# Minibinder design against a Cytophagales M15 family peptidase

The target was an M15 family peptidase from Cytophagales.

Target sequence: MPSSRNIADAVVTLQRAWLFLKQEYNSRYPSDPVVMLTEVHRPAEVQRAYYAQGRQKLSIVNRLRQGAGLSVISEAENRRKVTFKQPGTSKHEKMPSQAFDIAFRNPDGTLNWDEKYFDRAARIIRERFPNVTWGADWDRDGRSDDEKFVDRPHFEV

Starting binder sequence: MTPIERSDAMDESNDLHAMLFIKLEDKGISLKEIRKLLKPFKDEQIKIKRLNNGGDFKQVEIRVIKVNAKMKQLL

A model of the two together, with the target as the first chain:
Amino acid sequence: MPSSRNIADAVVTLQRAWLFLKQEYNSRYPSDPVVMLTEVHRPAEVQRAYYAQGRQKLSIVNRLRQGAGLSVISEAENRRKVTFKQPGTSKHEKMPSQAFDIAFRNPDGTLNWDEKYFDRAARIIRERFPNVTWGADWDRDGRSDDEKFVDRPHFEV
Amino acid sequence: MTPIERSDAMDESNDLHAMLFIKLEDKGISLKEIRKLLKPFKDEQIKIKRLNNGGDFKQVEIRVIKVNAKMKQLL
Repeated sequence: MPSSRNIADAVVTLQRAWLFLKQEYNSRYPSDPVVMLTEVHRPAEVQRAYYAQGRQKLSIVNRLRQGAGLSVISEAENRRKVTFKQPGTSKHEKMPSQAFDIAFRNPDGTLNWDEKYFDRAARIIRERFPNVTWGADWDRDGRSDDEKFVDRPHFEV
Repeated sequence: MTPIERSDAMDESNDLHAMLFIKLEDKGISLKEIRKLLKPFKDEQIKIKRLNNGGDFKQVEIRVIKVNAKMKQLL
């Protein structure tokens, strides 16, 4: 079963944080790409498939992905790790979810990965929800940790 | 409805559900009663997602417009 993009599957603190972010981002940056949720609850089978990416051969990864309801990936895509979290340890796996991820969509439907949009979103959330952790500031000191996995789309409690 | 518009309407349904949940919680209604009150909306959203996965995009459009309008009336 694939991941949920439904904010109602998250803990109430994250529901409030997302609704605040969406309203404030649209108000403050109306010319920016549209902020959207990409993932809220992640089933354990999806986490297992993601963890296998970049760690196991493509045939195994694609069997795990198809069993989780995901599309197959290429050899090139399987050269990259997409998560450091072992199955069972991601905050996305909780129900209700203790995490959500965002992205930004251009008017033509393509995703815009410029880090400045994520930085703006993180600042907005921190103003009202200082107990929400951003994946580019895991210790919440306002600085990225250069030696850790940086996950700018990611927010958790 | 384009694929982008359909996706956005389904995302709006999720946001509307969360807004209703929060409004009811702020009024002091118990979590058990909130889940009961919102269950018809949750059930419809599940059906819409199943229809979308099955490619019945006309039914998705009809149902998502109706359920969003109902939730907006309650906000």

Every structure described here, and every gain, loss or lack of change, came from computation rather than measurement.

## 1. M10I

The M10I swap in the binder's first helix was predicted to be harmless. Neither methionine nor isoleucine kept up a contact with the target, so exchanging these hydrophobic side chains probably mattered little to the interface. The starting design remained the parent sequence, the best so far and the basis for the next mutant.

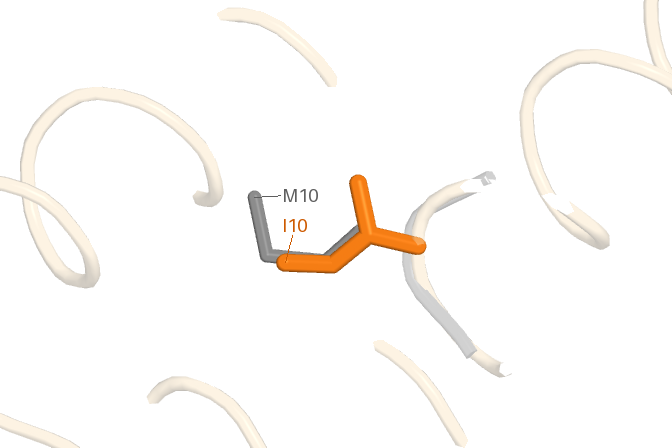
M10I, with the old side chain in gray and the new one in orange; target residues are blue in the close-ups, but none is near enough to appear here. Here and below, any dashes link polar atoms that lie close in one sampled model; the description keeps to bonds found in a majority of the models.

## 2. A18Y

The A18Y mutant, also altered in helix 1, was a far poorer predicted binder than the parent sequence. Alanine had rested against target Q15, whereas with tyrosine the binder could not be placed on the target with confidence. A likely explanation is that the bulky ring had no room where a methyl group had fitted. The swap was dropped.

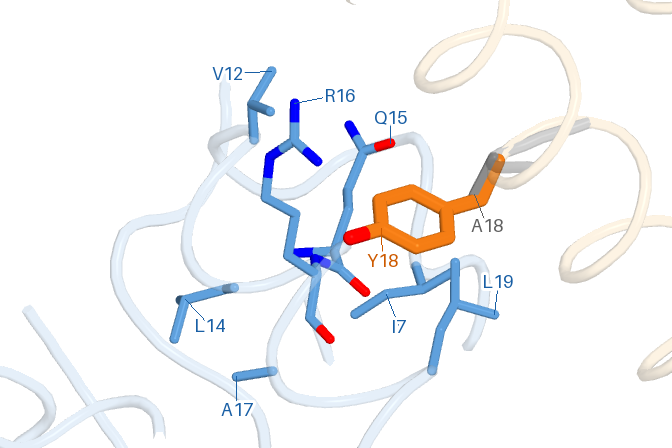
A18Y overlaid on the parent sequence's pose, with target residues including I7, V12, Q15 and L19.

## 3. H17Y

With H17Y in helix 1, the mutant outperformed the parent sequence in silico. Both the old and the new ring lay against target A8, and the larger, less polar tyrosine may have covered that small hydrophobic side chain better. The contacts alone did not explain the gain, since binder A18 lost its packing against target Q15 and binder K42 lost its salt bridge to target D9. This mutant became the parent sequence.

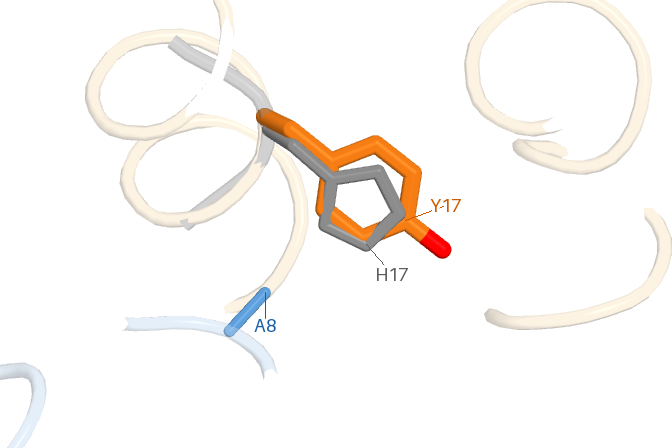
H17Y beside target A8.

## 4. D15K

D15K was predicted to be very harmful. From helix 1, the aspartate had made a hydrogen bond to target W18, leaned against L19 and formed a salt bridge with K22. The lysine mutant gave no reliable model of the complex. Lysine cannot accept that hydrogen bond and would bring a positive charge toward target K22, which plausibly undid the arrangement. D15 was retained.

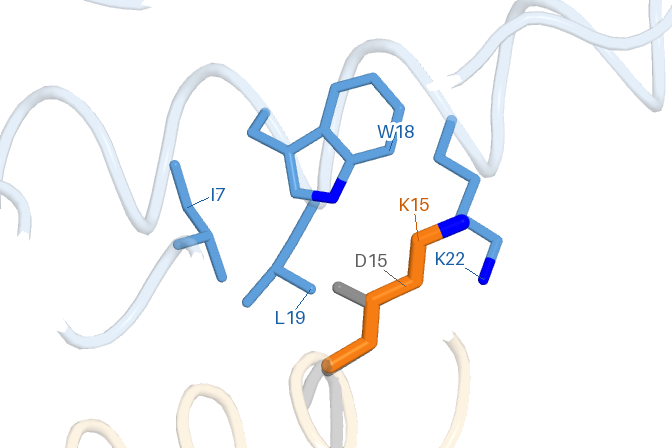
D15K superimposed on the parent sequence's pose, with target I7, W18, L19 and K22.

## 5. D11A

The helix 1 mutant D11A underperformed the parent sequence in silico. Aspartate had formed a salt bridge with R5 in a target loop, while alanine merely lay against that arginine.

The surrounding contacts shifted too. Binder S7 gained a hydrogen bond and binder D8 a salt bridge to target R5, and binder D15 settled against target W18. Meanwhile, binder N14 lost its hydrogen bond to target N6, and binder I22 came away from target Q15. The new contacts apparently could not make up for the losses, and the swap was discarded.

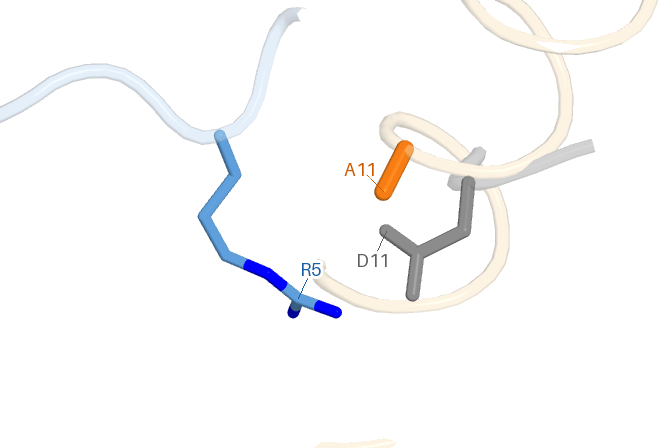
D11A next to target R5.

## 6. A18S

A18S left predicted binding about where it was. In the current parent sequence, the alanine only grazed target I7, Q15 and L19. Serine added a hydrogen bond to Q15, but its benefit may have been offset by the cost of taking a hydroxyl group out of water. Together with A18Y, this suggested that small size mattered more here than polarity. Alanine stayed.

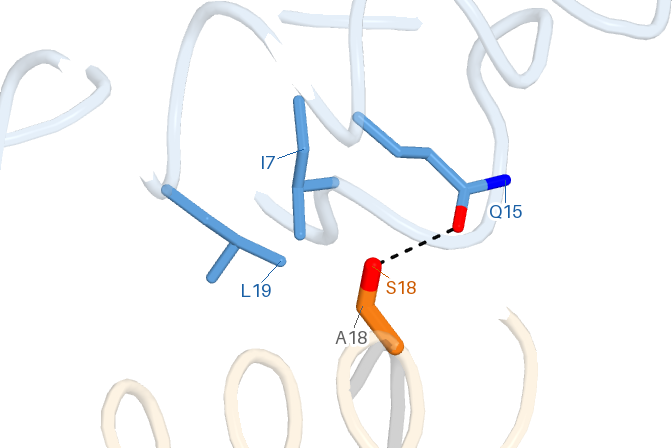
A18S among target I7, Q15 and L19.

## 7. D15E

D15E made the design a much poorer predicted binder. Glutamate kept the hydrogen bond to target W18, the contact with L19 and the salt bridge to K22, and it also lay against the K22 side chain, so the contacts did not account for the drop. One possibility is that the longer side chain reached the same partners only with strain. With lysine also disfavored, the site appeared to need both the charge and the short reach of aspartate, which was kept.

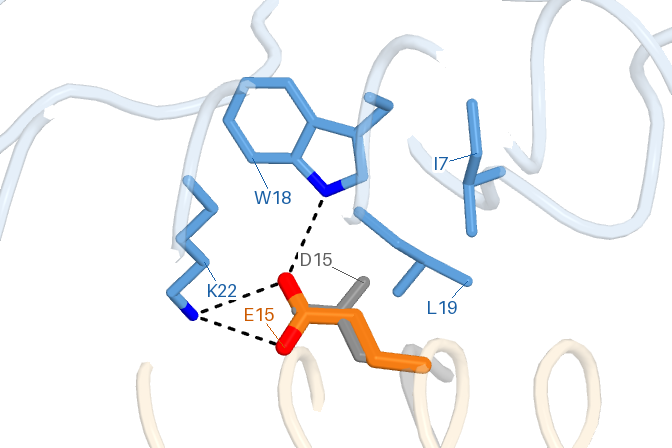
D15E with target I7, W18, L19 and K22.

## 8. I4K

Near the start of helix 1, I4K was predicted to be strongly harmful. Isoleucine had only brushed target R105 and G109. Lysine put a positive charge close to R105, the strand residue that paired with binder D8, and repulsion between the like charges probably caused the decline. Even a position with so little contact could thus be sensitive to charge. The swap was not carried forward.

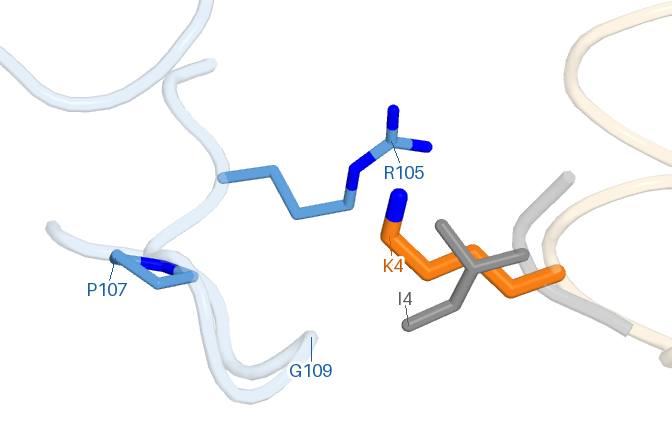
I4K near target R105, P107 and G109.

## 9. E25H

E25H, toward the far end of helix 1, was predicted to be helpful. In the parent sequence, glutamate had formed a salt bridge with target R16, and histidine instead rested against target V12. Binder D26 still paired with R16, so a second acid may have been worth less than a ring covering the hydrophobic valine. The mutant, carrying H17Y and E25H, became the parent sequence.

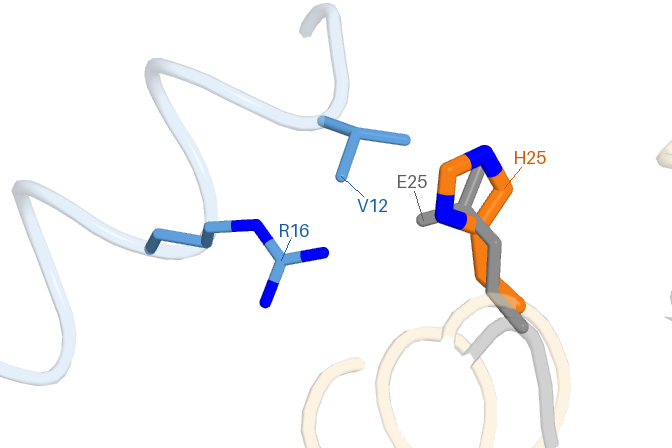
E25H with target V12 and R16.

## 10. V67I

The V67I mutant performed on a par with the parent sequence in silico. This position lay in the binder's third helix, and neither residue had a lasting contact with the target. An extra methylene away from the interface seemed to make little difference, and V67 was left in place.

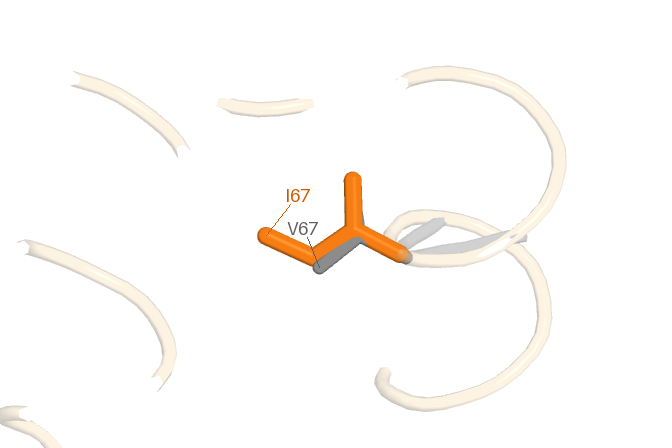
V67I, with no target residue close enough to be drawn.

## 11. F21H

F21H in helix 1 was predicted to be harmless. Phenylalanine had sat against target V12, while the smaller, more polar histidine made only glancing contact with V12 and Q15. The close fit of the phenyl ring was apparently dispensable, at least with binder H25 also placed near V12. The swap offered no gain, so F21 stayed.

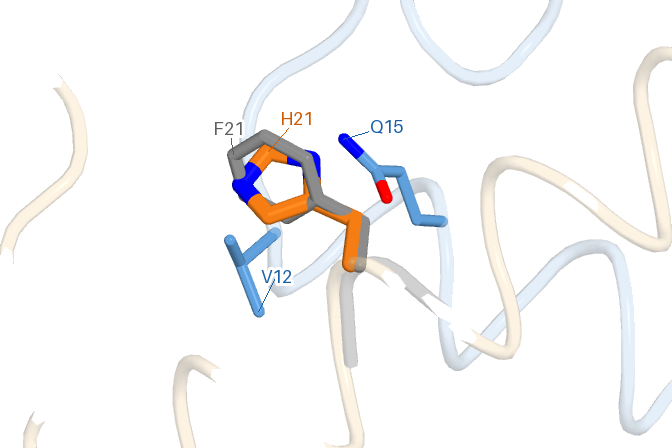
F21H beside target V12 and Q15.

## 12. I22V

Shortening a helix 1 side chain with I22V gave an equally good predicted binder. Isoleucine had touched both Q15 and R16 on the target, and valine reached only R16. At the same time, binder A18 gained a contact with target L19, which may have compensated. The parent sequence was unchanged.

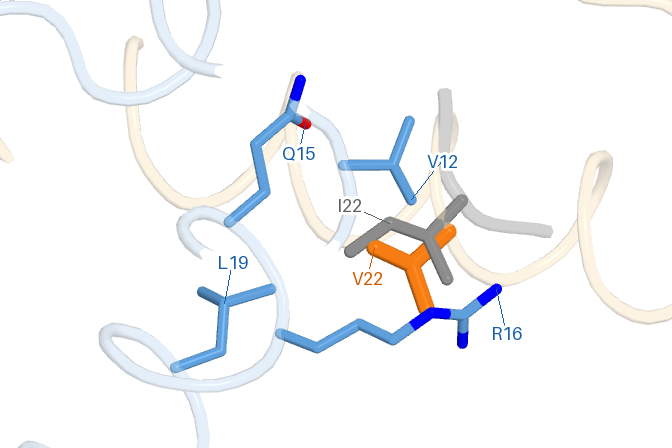
I22V with target V12, Q15, R16 and L19.

## 13. K42T

In the binder's second helix, K42T had essentially no predicted effect. The salt bridge from K42 to target D9 was present again in the current parent sequence, and threonine made no persistent target contact in its place. The ion pair therefore seemed to contribute little, perhaps because water competed well for both charges. The swap was not adopted.

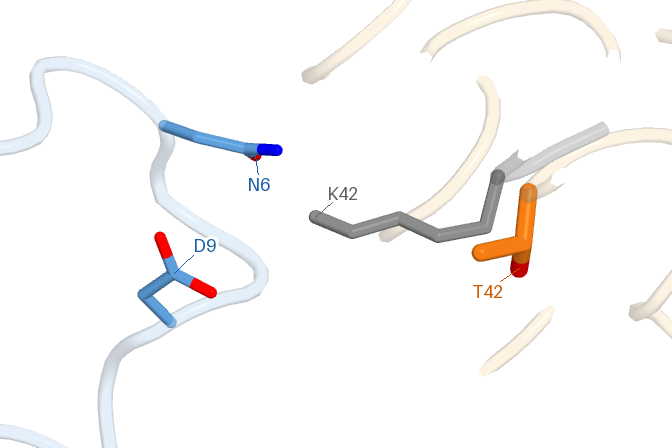
K42T near target N6 and D9.

## 14. D26A

D26A was predicted to be harmful. The helix 1 aspartate had formed a salt bridge with target R16, which alanine scarcely reached, and neighboring binder H25 also lost its contact with target V12. After E25H, D26 had been the remaining acid paired with R16, so it probably helped hold this end of the helix against the target. D26 was kept.

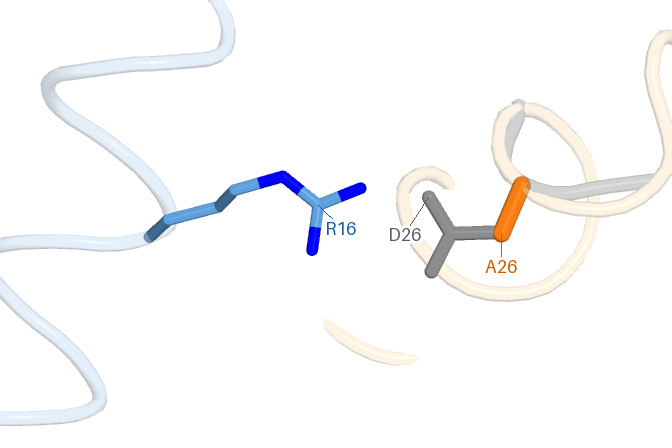
D26A next to target R16.

## 15. F21W

The F21W mutant underperformed in silico. Although larger, tryptophan only skimmed target V12 and Q15, where phenylalanine had lain snugly against V12. Histidine had loosened the same contact without penalty, so lost packing was unlikely to be the whole explanation. The bulky indole may have been harder to accommodate than either single ring. The parent sequence kept F21.

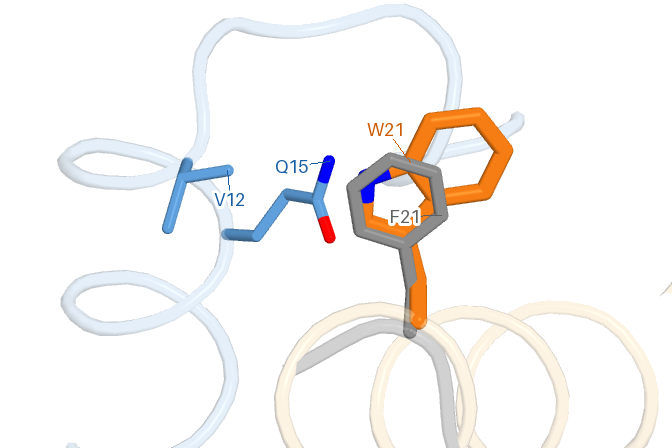
F21W beside target V12 and Q15.

## 16. K42Y

With K42Y, the mutant was neither a better nor a poorer predicted binder. Tyrosine replaced the salt bridge to target D9 with a hydrogen bond to the same residue. Lysine, threonine and tyrosine all fared alike, suggesting that this helix 2 position added little however it met D9. Lysine remained.

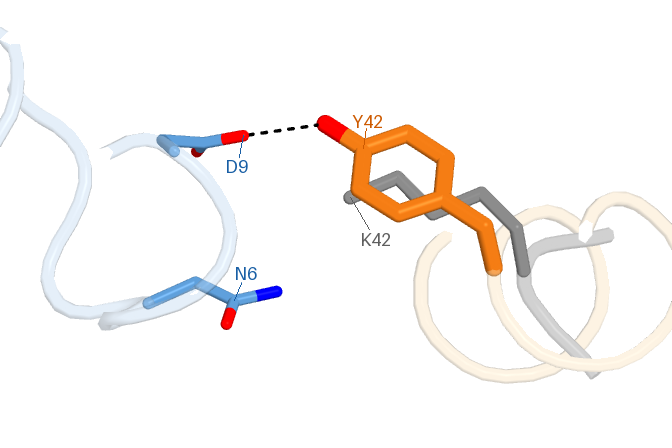
K42Y near target N6 and D9.

## 17. Q45N

Q45N, also in helix 2, was predicted to be harmless. Glutamine had been in faint contact with target N6, and the shorter asparagine had no stable partner on the target. So marginal a contact was presumably cheap to lose. The swap was not taken up.

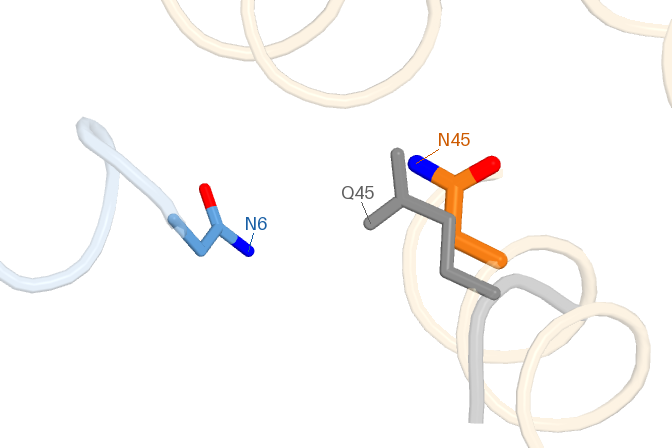
Q45N near target N6.

## The resulting design

The best design overall carried H17Y and E25H. It was a far better predicted binder than the starting design, and its interface was modelled with confidence.

Final binder sequence: MTPIERSDAMDESNDLYAMLFIKLHDKGISLKEIRKLLKPFKDEQIKIKRLNNGGDFKQVEIRVIKVNAKMKQLL

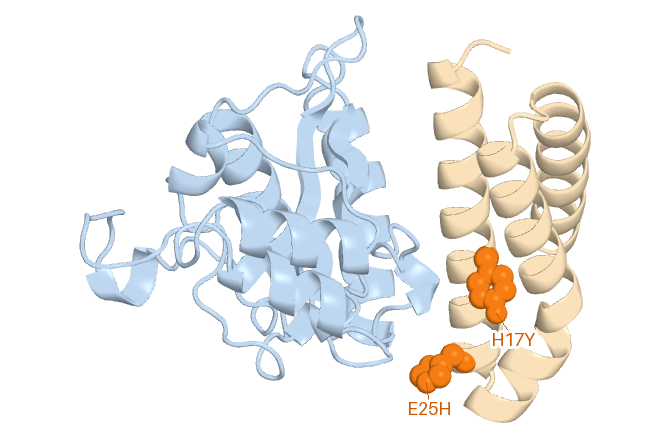
The whole final complex, with the target in pale blue, the binder in pale orange and the side chains changed from the start as orange spheres.

## What the target wants from a binder

The predictions favored a binder that presented acidic side chains along helix 1 to the target's basic residues. Binder D15 was especially demanding: it met target W18, L19 and K22, and even glutamate was a very poor substitute. Acids were also favored over alanine at binder positions 11 and 26, opposite target R5 and R16. Binder D8 paired with target R105, N14 hydrogen-bonded to target N6 and M19 lay against target L19, although these positions were never varied.

Around the target's hydrophobic A8 and V12, the predictions favored single aromatic rings: tyrosine at binder position 17, histidine at 25, and phenylalanine or histidine at 21. Position 18 suited a small residue such as alanine or serine, and position 22 accepted isoleucine or valine against target R16. Binder positions 10, 42, 45 and 67 tolerated the swaps tried, even though K42 formed a salt bridge.

The features to avoid, by these predictions, were positive charge at binder positions 4 and 15, a longer acid at 15, bulky rings such as tyrosine at 18 or tryptophan at 21, and removal of the acids at 11 and 26.